The nanobody covered a patch of loops and adjoining helices on a YARHG domain-containing protein from Ciceribacter, a surface where aromatic side chains lay among positively charged ones. None of the binders described here was made or assayed, so all structures and binding outcomes are predictions.

Target sequence: MLTIVVPLCAVTSEQVFAQDYDRMSCDELWYERNAIYAAKGYCFKTDRARSVFGRACFPPFGKLTRNETQRVNLIEQWERYYGCR

Starting nanobody: QVQLVESGGGLVQAGGSLRLSCAASGRTSSIDSMGWFRQAQGKEREFVATIVWSDGSTYYTNSVKGRFTISRDDATNTVYLQMNSLKPEDTAIYYCAADTDARRDYVVGPEFFDYWGQGTQVTVSS

Co-folded model of the target and the binder:
Amino acid sequence: MLTIVVPLCAVTSEQVFAQDYDRMSCDELWYERNAIYAAKGYCFKTDRARSVFGRACFPPFGKLTRNETQRVNLIEQWERYYGCR
Amino acid sequence: QVQLVESGGGLVQAGGSLRLSCAASGRTSSIDSMGWFRQAQGKEREFVATIVWSDGSTYYTNSVKGRFTISRDDATNTVYLQMNSLKPEDTAIYYCAADTDARRDYVVGPEFFDYWGQGTQVTVSS
Repeated sequence: MLTIVVPLCAVTSEQVFAQDYDRMSCDELWYERNAIYAAKGYCFKTDRARSVFGRACFPPFGKLTRNETQRVNLIEQWERYYGCR
Repeated sequence: QVQLVESGGGLVQAGGSLRLSCAASGRTSSIDSMGWFRQAQGKEREFVATIVWSDGSTYYTNSVKGRFTISRDDATNTVYLQMNSLKPEDTAIYYCAADTDARRDYVVGPEFFDYWGQGTQVTVSS
């Protein structure tokens, strides 16, 4: 049995989220990925996304920064690893 | 597979109109959404308009709202872009694109559309 006391000291919120992704369910990973796009004006088509984020759809219409793209790619890797929908 | 064939591009004076057509063939039952993107010389490909196949929902980039209309003809699996009140800044190669992934939650971002036409040039002179 391993007890790890992890300090809350994170360099950036992105590093904290990256560590958290490997412990998230498929629904949590889906939410985290789409929340990034929602903040950037993503135009959602599925009923699931629209029910949570609305239609959104404003500039820059889902264009991500480099850091945001890296976060999305990491989340997608975990979604694939778990066999998410 | 899905094949997309565009038509209707050309040279038009500012204030004029054009109608682009995009005929889809192949496994068209797999199409979840379709749209138009454009790429001006020296710029990134950008979202213009999309239509969700299941419910007919439409989305437009801000600069074309009120001037452009996306529509579809289910019988021929064809999508149209009616472009009115054209401006020189609308000059670009216009691409038809199709998204065949029902799990994908979004309808913008050109890197996420699976199939693309060859593009048709639209040139708007002043």

Numbering runs sequentially along each chain and does not follow an antibody scheme. At the start, all three of the binder's variable loops (CDR1, CDR2 and CDR3) touched the target, as did part of its framework. In each round, a script applied substitutions to the best design so far, called the reference, and the variant was compared with it.

## Round 1: Y59R and D105L

The predicted change in binding for Y59R in CDR2 with D105L in CDR3 was a large decrease. In the reference, binder Y59 hydrogen-bonded to target R50 and the target F44 backbone, while binder D105 hydrogen-bonded to target W30, N34 and T46. The variant could not be placed reliably. Leucine's side chain cannot hydrogen-bond, and arginine brings positive charge to a basic patch, so either substitution may have been responsible.

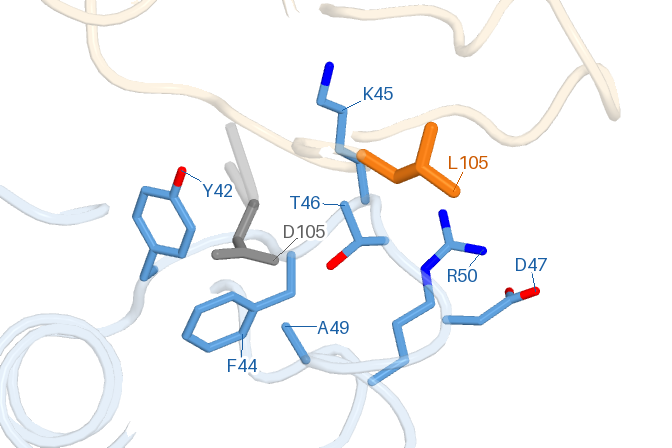
D105L is overlaid on the earlier pose near target F44, K45 and T46, with the old side chain gray, the new one orange and target residues blue. Here and below, any dashes link polar atoms that lie close in one sampled model; a bond that most other predictions lack is treated as absent in the text.

## Round 2: F112W

Carrying F112W in CDR3, the nanobody was predicted to bind far more weakly than the reference. Binder F112 had rested against target Y37, and no dependable arrangement emerged with tryptophan. The larger ring may have been difficult to accommodate.

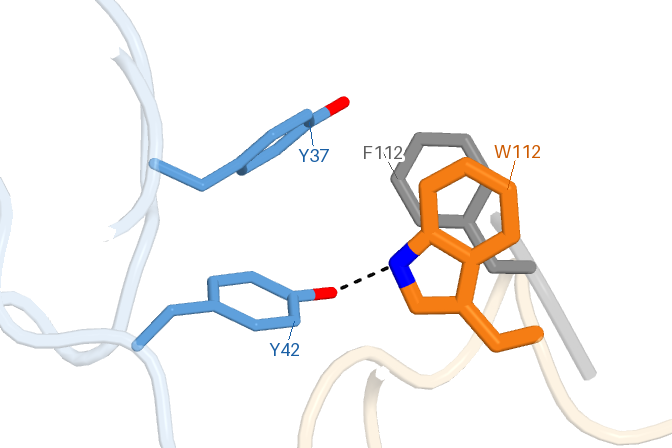
F112W is shown beside target Y37 and Y42.

## Round 3: V52Y and T58W

Adding V52Y and T58W to CDR2 was expected to weaken binding. Binder V52 had lain against target K45, and binder T58 had made a backbone hydrogen bond to target R55. Both replacements were much bulkier, so crowding was plausible, but the variant's position was too uncertain to show it.

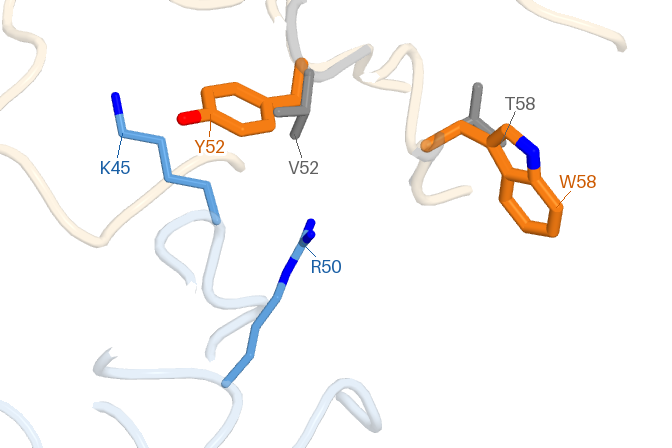
V52Y and T58W are shown with target K45 and R50.

## Round 4: V107N and V108G

For predicted binding, V107N with V108G in CDR3 was about neutral, and the pair was not kept. Binder N107 preserved the backbone hydrogen bond to target C43 but lost valine's packing on target C43 and K45. Glycine at binder position 108 gave up contact with target Y42, C43 and F61. Elsewhere, binder S57 gained a hydrogen bond to target R55 while other contacts disappeared. The contacts did not explain why these losses cost so little.

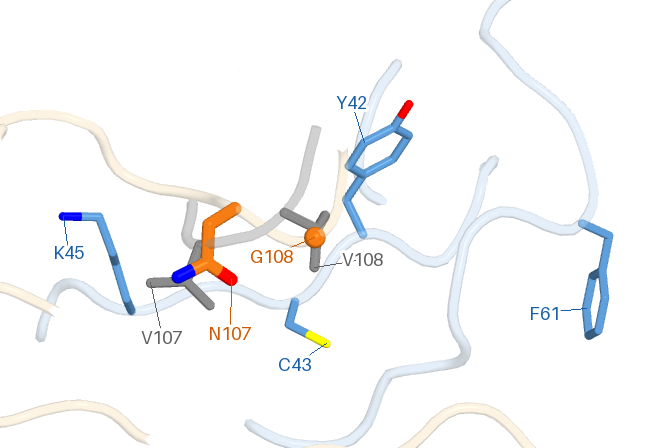
V107N and V108G appear with target Y42, C43, K45 and F61.

## Round 5: V107N

Modelling V107N alone suggested poorer binding, so the starting design remained the reference. Binder N107 kept the backbone bond to target C43 and still touched target K45, but no longer packed against target C43. A polar amide may have suited that nonpolar contact less well than valine. Comparison with round 4 implied that V108G had offset this cost.

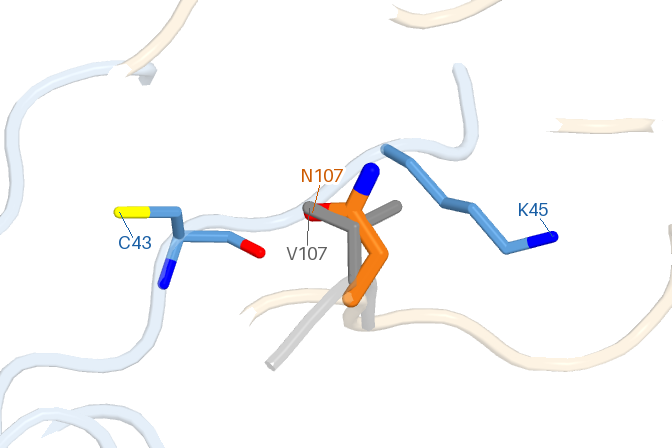
V107N is shown next to target C43 and K45.

## Round 6: V108G and F112N

The computed effect of V108G with F112N in CDR3 was a large increase in binding, and this variant became the reference. Binder V108 had packed against target Y42, C43 and F61, and binder F112 against target Y37. Neither replacement touched the target consistently, and further contacts were lost elsewhere, so contacts did not account for the gain. Smaller side chains may have let CDR3 settle with less strain, although neither substitution was tried alone.

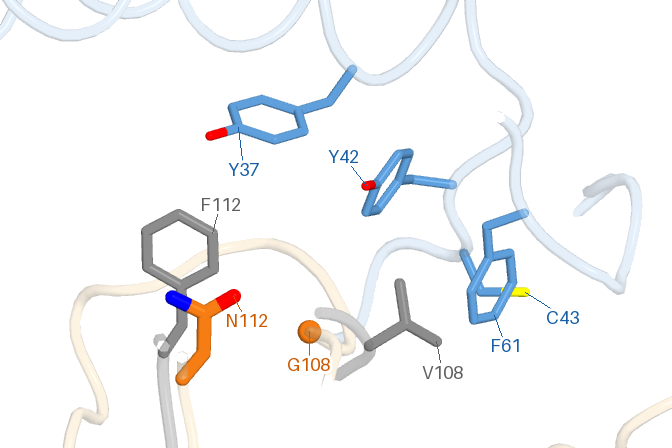
V108G and F112N appear with target Y37, Y42, C43 and F61.

## Round 7: D99P

With D99P in CDR3, the nanobody was expected to be a much weaker binder than the new reference. Binder D99 had only grazed target K45 in that reference, and proline made no lasting contact. However, binder D101 and R104 both lost their backbone hydrogen bonds to target K45. Proline restricts the backbone, so it may have distorted the loop beyond its own position.

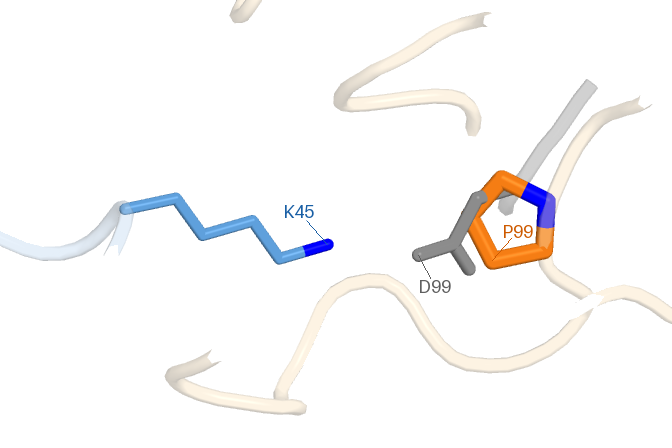
D99P is shown with target K45.

## Round 8: R103Y

Introducing R103Y into CDR3 was predicted to make little difference to binding, and it was not carried forward. Binder R103 had hydrogen-bonded to the backbone of target C84 and leaned on target R85. Tyrosine kept only the latter contact, suggesting that the hydrogen bond contributed little overall.

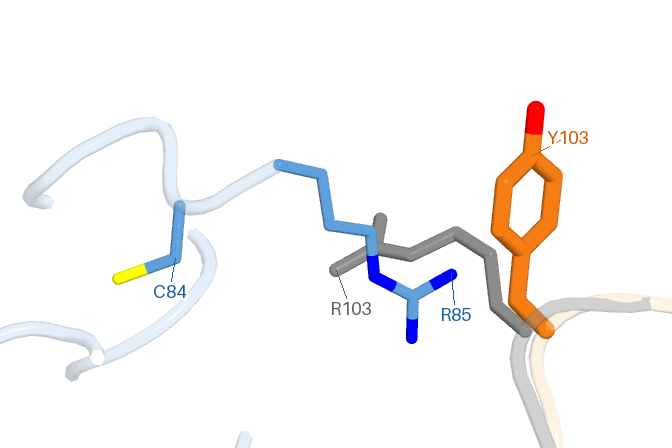
R103Y appears beside target C84 and R85.

## Round 9: V52D and A102D

As far as modelled binding went, V52D in CDR2 with A102D in CDR3 was detrimental. Binder position 52 traded packing on target K45 for a salt bridge with target R50, while binder position 102 still only brushed target K45 and T46. Binder D99 gained a salt bridge to target K45, but binder R104 lost its backbone bond to that lysine. The new charge pairs may not have repaid the lost contacts and the cost of stripping water from carboxylates.

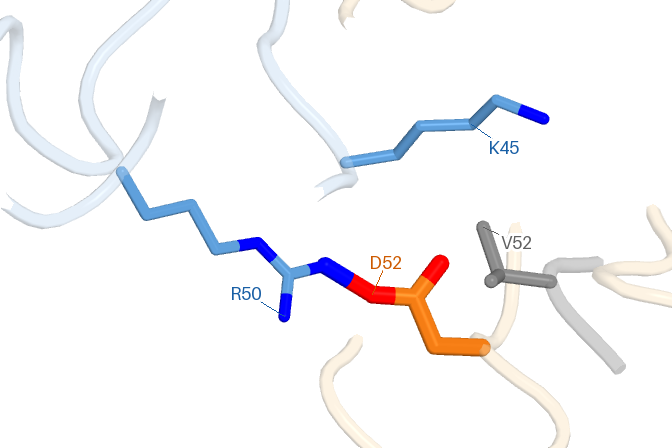
V52D is shown with target K45 and R50.

## Round 10: D32Y and D99S

Calculations on D32Y in CDR1 with D99S in CDR3 pointed to far poorer binding. Binder D32 had formed a salt bridge with target K45, which binder D99 touched lightly. No trustworthy pose was found for the variant. Removing both acids probably left the lysine's charge poorly balanced, though their separate shares were unknown.

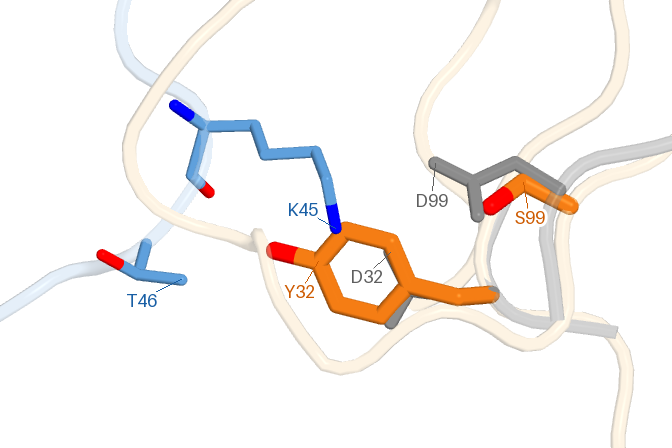
D32Y and D99S are overlaid on the earlier pose near target K45 and T46.

## Round 11: D101T and D105P

The predicted result of D101T with D105P in CDR3 was a steep drop in binding. Binder D101 had made a backbone hydrogen bond to target K45. Binder D105 had bonded to target W30, N34 and T46 and paired its backbone with that of target K45 and T46. The variant's placement was unresolved, but proline lacks both a carboxylate and a backbone NH, making it a plausible cause.

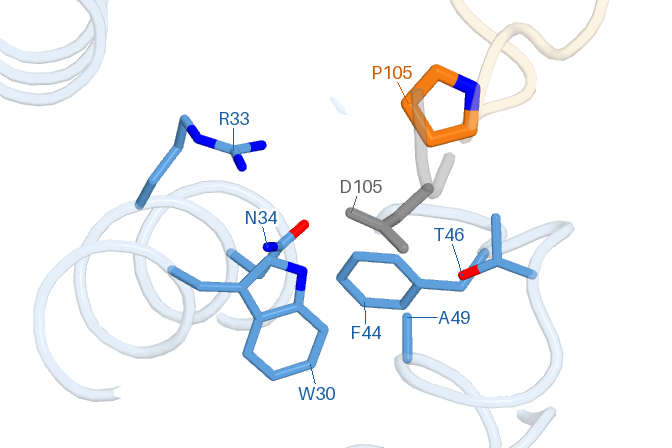
D105P appears among target W30, N34, T46 and A49.

## Round 12: D105Y

Bearing D105Y alone, the nanobody was predicted to bind much less tightly than the reference. Aspartate had nestled among target W30, N34, T46 and A49, whereas the tyrosine variant could not be positioned with confidence. This round isolated binder position 105 and suggested that a large ring could not stand in for a short hydrogen-bond acceptor.

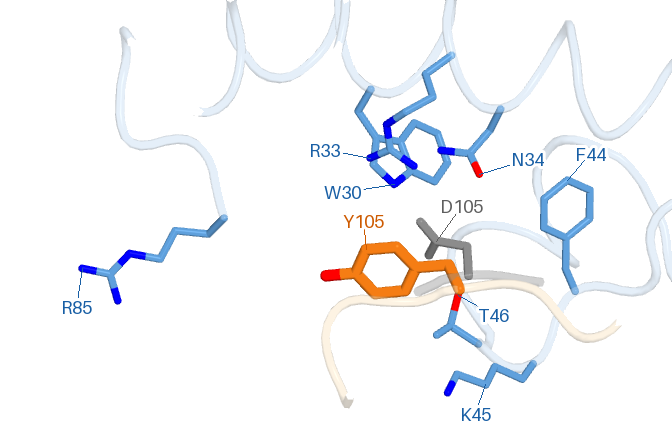
D105Y is shown with target W30, N34, K45 and T46.

## Round 13: R104T and Y106F

Putting R104T and Y106F into CDR3 was expected to loosen binding. Binder F106 still lay against target Y37, Y42 and F44 but, lacking a hydroxyl, lost the hydrogen bond to target Y37. Binder T104 packed against target K45, while the backbone bonds from binder positions 101 and 104 to that lysine disappeared. Any of these losses could have mattered.

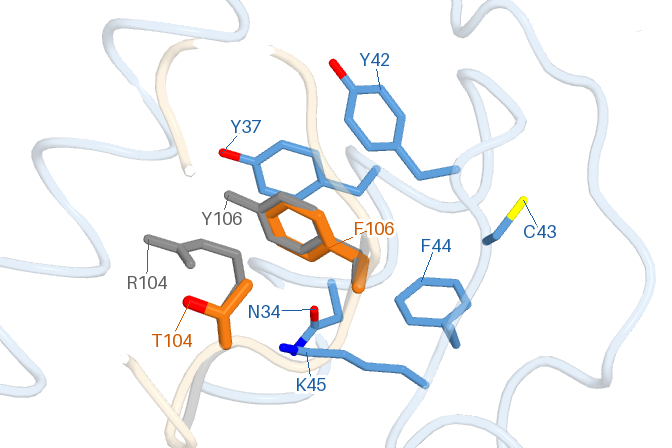
R104T and Y106F appear with target Y37, Y42, F44 and K45.

## Round 14: V52L

In terms of predicted binding, V52L in CDR2 was beneficial, and it joined V108G and F112N in the reference. Like valine, leucine rested against target K45, and its longer nonpolar side chain may have fitted the lysine's hydrocarbon stem better. Binder D55 also gained a salt bridge with target R55, and binder R104 packed against target K45 despite their like charges. Binder Y59 lost its bond to the target F44 backbone.

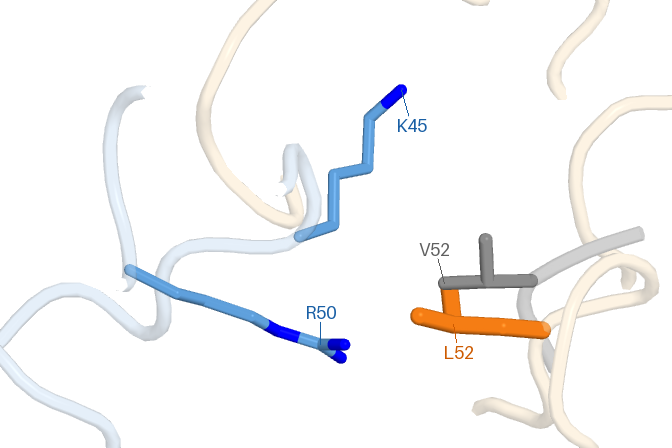
V52L is shown beside target K45 and R50.

## Round 15: V107N and G109P

Modelling V107N with G109P in CDR3 suggested better binding, and both were carried forward. Binder G109 had made no regular contact, whereas proline sat against target Y42 and F61. Binder N107 kept the backbone bond to target C43 but gave up packing on target C43 and F61. In the framework, binder F47 gained contact with target C43, C57 and F61. Proline's ring suits aromatic faces and V107N alone had been unfavorable, so G109P was the likelier contributor, but it was never isolated and the reference had changed since round 5.

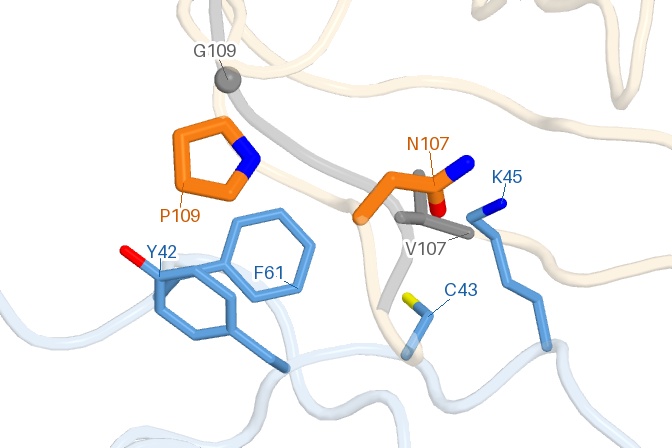
V107N and G109P appear with target Y42, C43, K45 and F61.

## Round 16: D105W

The computed change for D105W in CDR3 was a large loss of binding, and the reference stood. Binder D105 had still been hydrogen-bonded to target W30, N34 and T46, and no reliable complex emerged with tryptophan. The indole was probably too large for the site and could not accept those bonds.

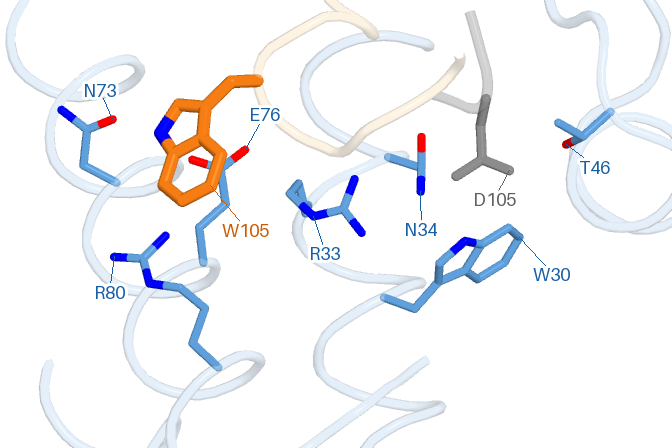
D105W is overlaid on the earlier pose near target W30, R33, N34 and T46.

## The design and its interface

The best design came from round 15 and carried V52L, V107N, V108G, G109P and F112N. It was predicted to bind far better than the starting nanobody, and its interface was modelled with confidence.

Final nanobody: QVQLVESGGGLVQAGGSLRLSCAASGRTSSIDSMGWFRQAQGKEREFVATILWSDGSTYYTNSVKGRFTISRDDATNTVYLQMNSLKPEDTAIYYCAADTDARRDYNGPPENFDYWGQGTQVTVSS

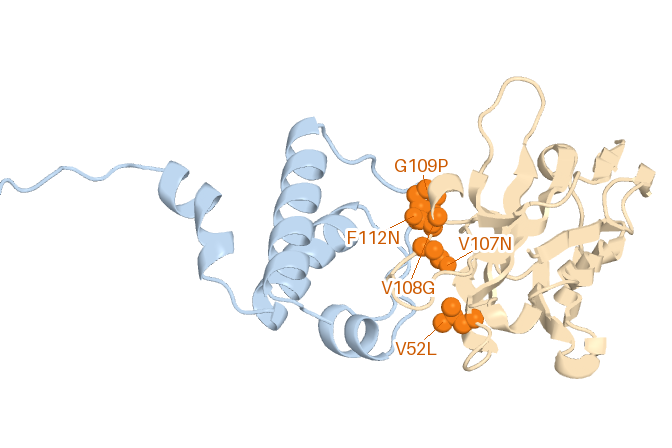
The whole final complex is shown with the target pale blue, the binder pale orange and side chains that differ from the start as orange spheres.

The predictions favored a binder that surrounded target K45, with acids at binder positions 32 and 99, backbone hydrogen bonds from binder positions 101, 104 and 105, and a medium-sized aliphatic side chain, preferably leucine, at binder position 52. They strongly favored keeping binder D105 against target W30, N34 and T46, since every variant that replaced it fared far worse.

On the aromatic surface, the favored design set binder Y106 against target Y37, Y42 and F44, binder P109 against target Y42 and F61, and binder F47 against target F61 and its neighbors. Binder G108 and N112 were favored as a pair, while binder position 107 supplied a backbone bond to target C43 as either valine or asparagine. In CDR2, binder D55 and S57 offered polar partners to target R50, and binder Y59 again reached the target F44 backbone in the final model.

The predictions argued against large rings at binder position 105, tryptophan at 112 and proline at 99. Less directly, paired substitutions cautioned against tyrosine or aspartate at binder position 52, and against removing the acids around target K45.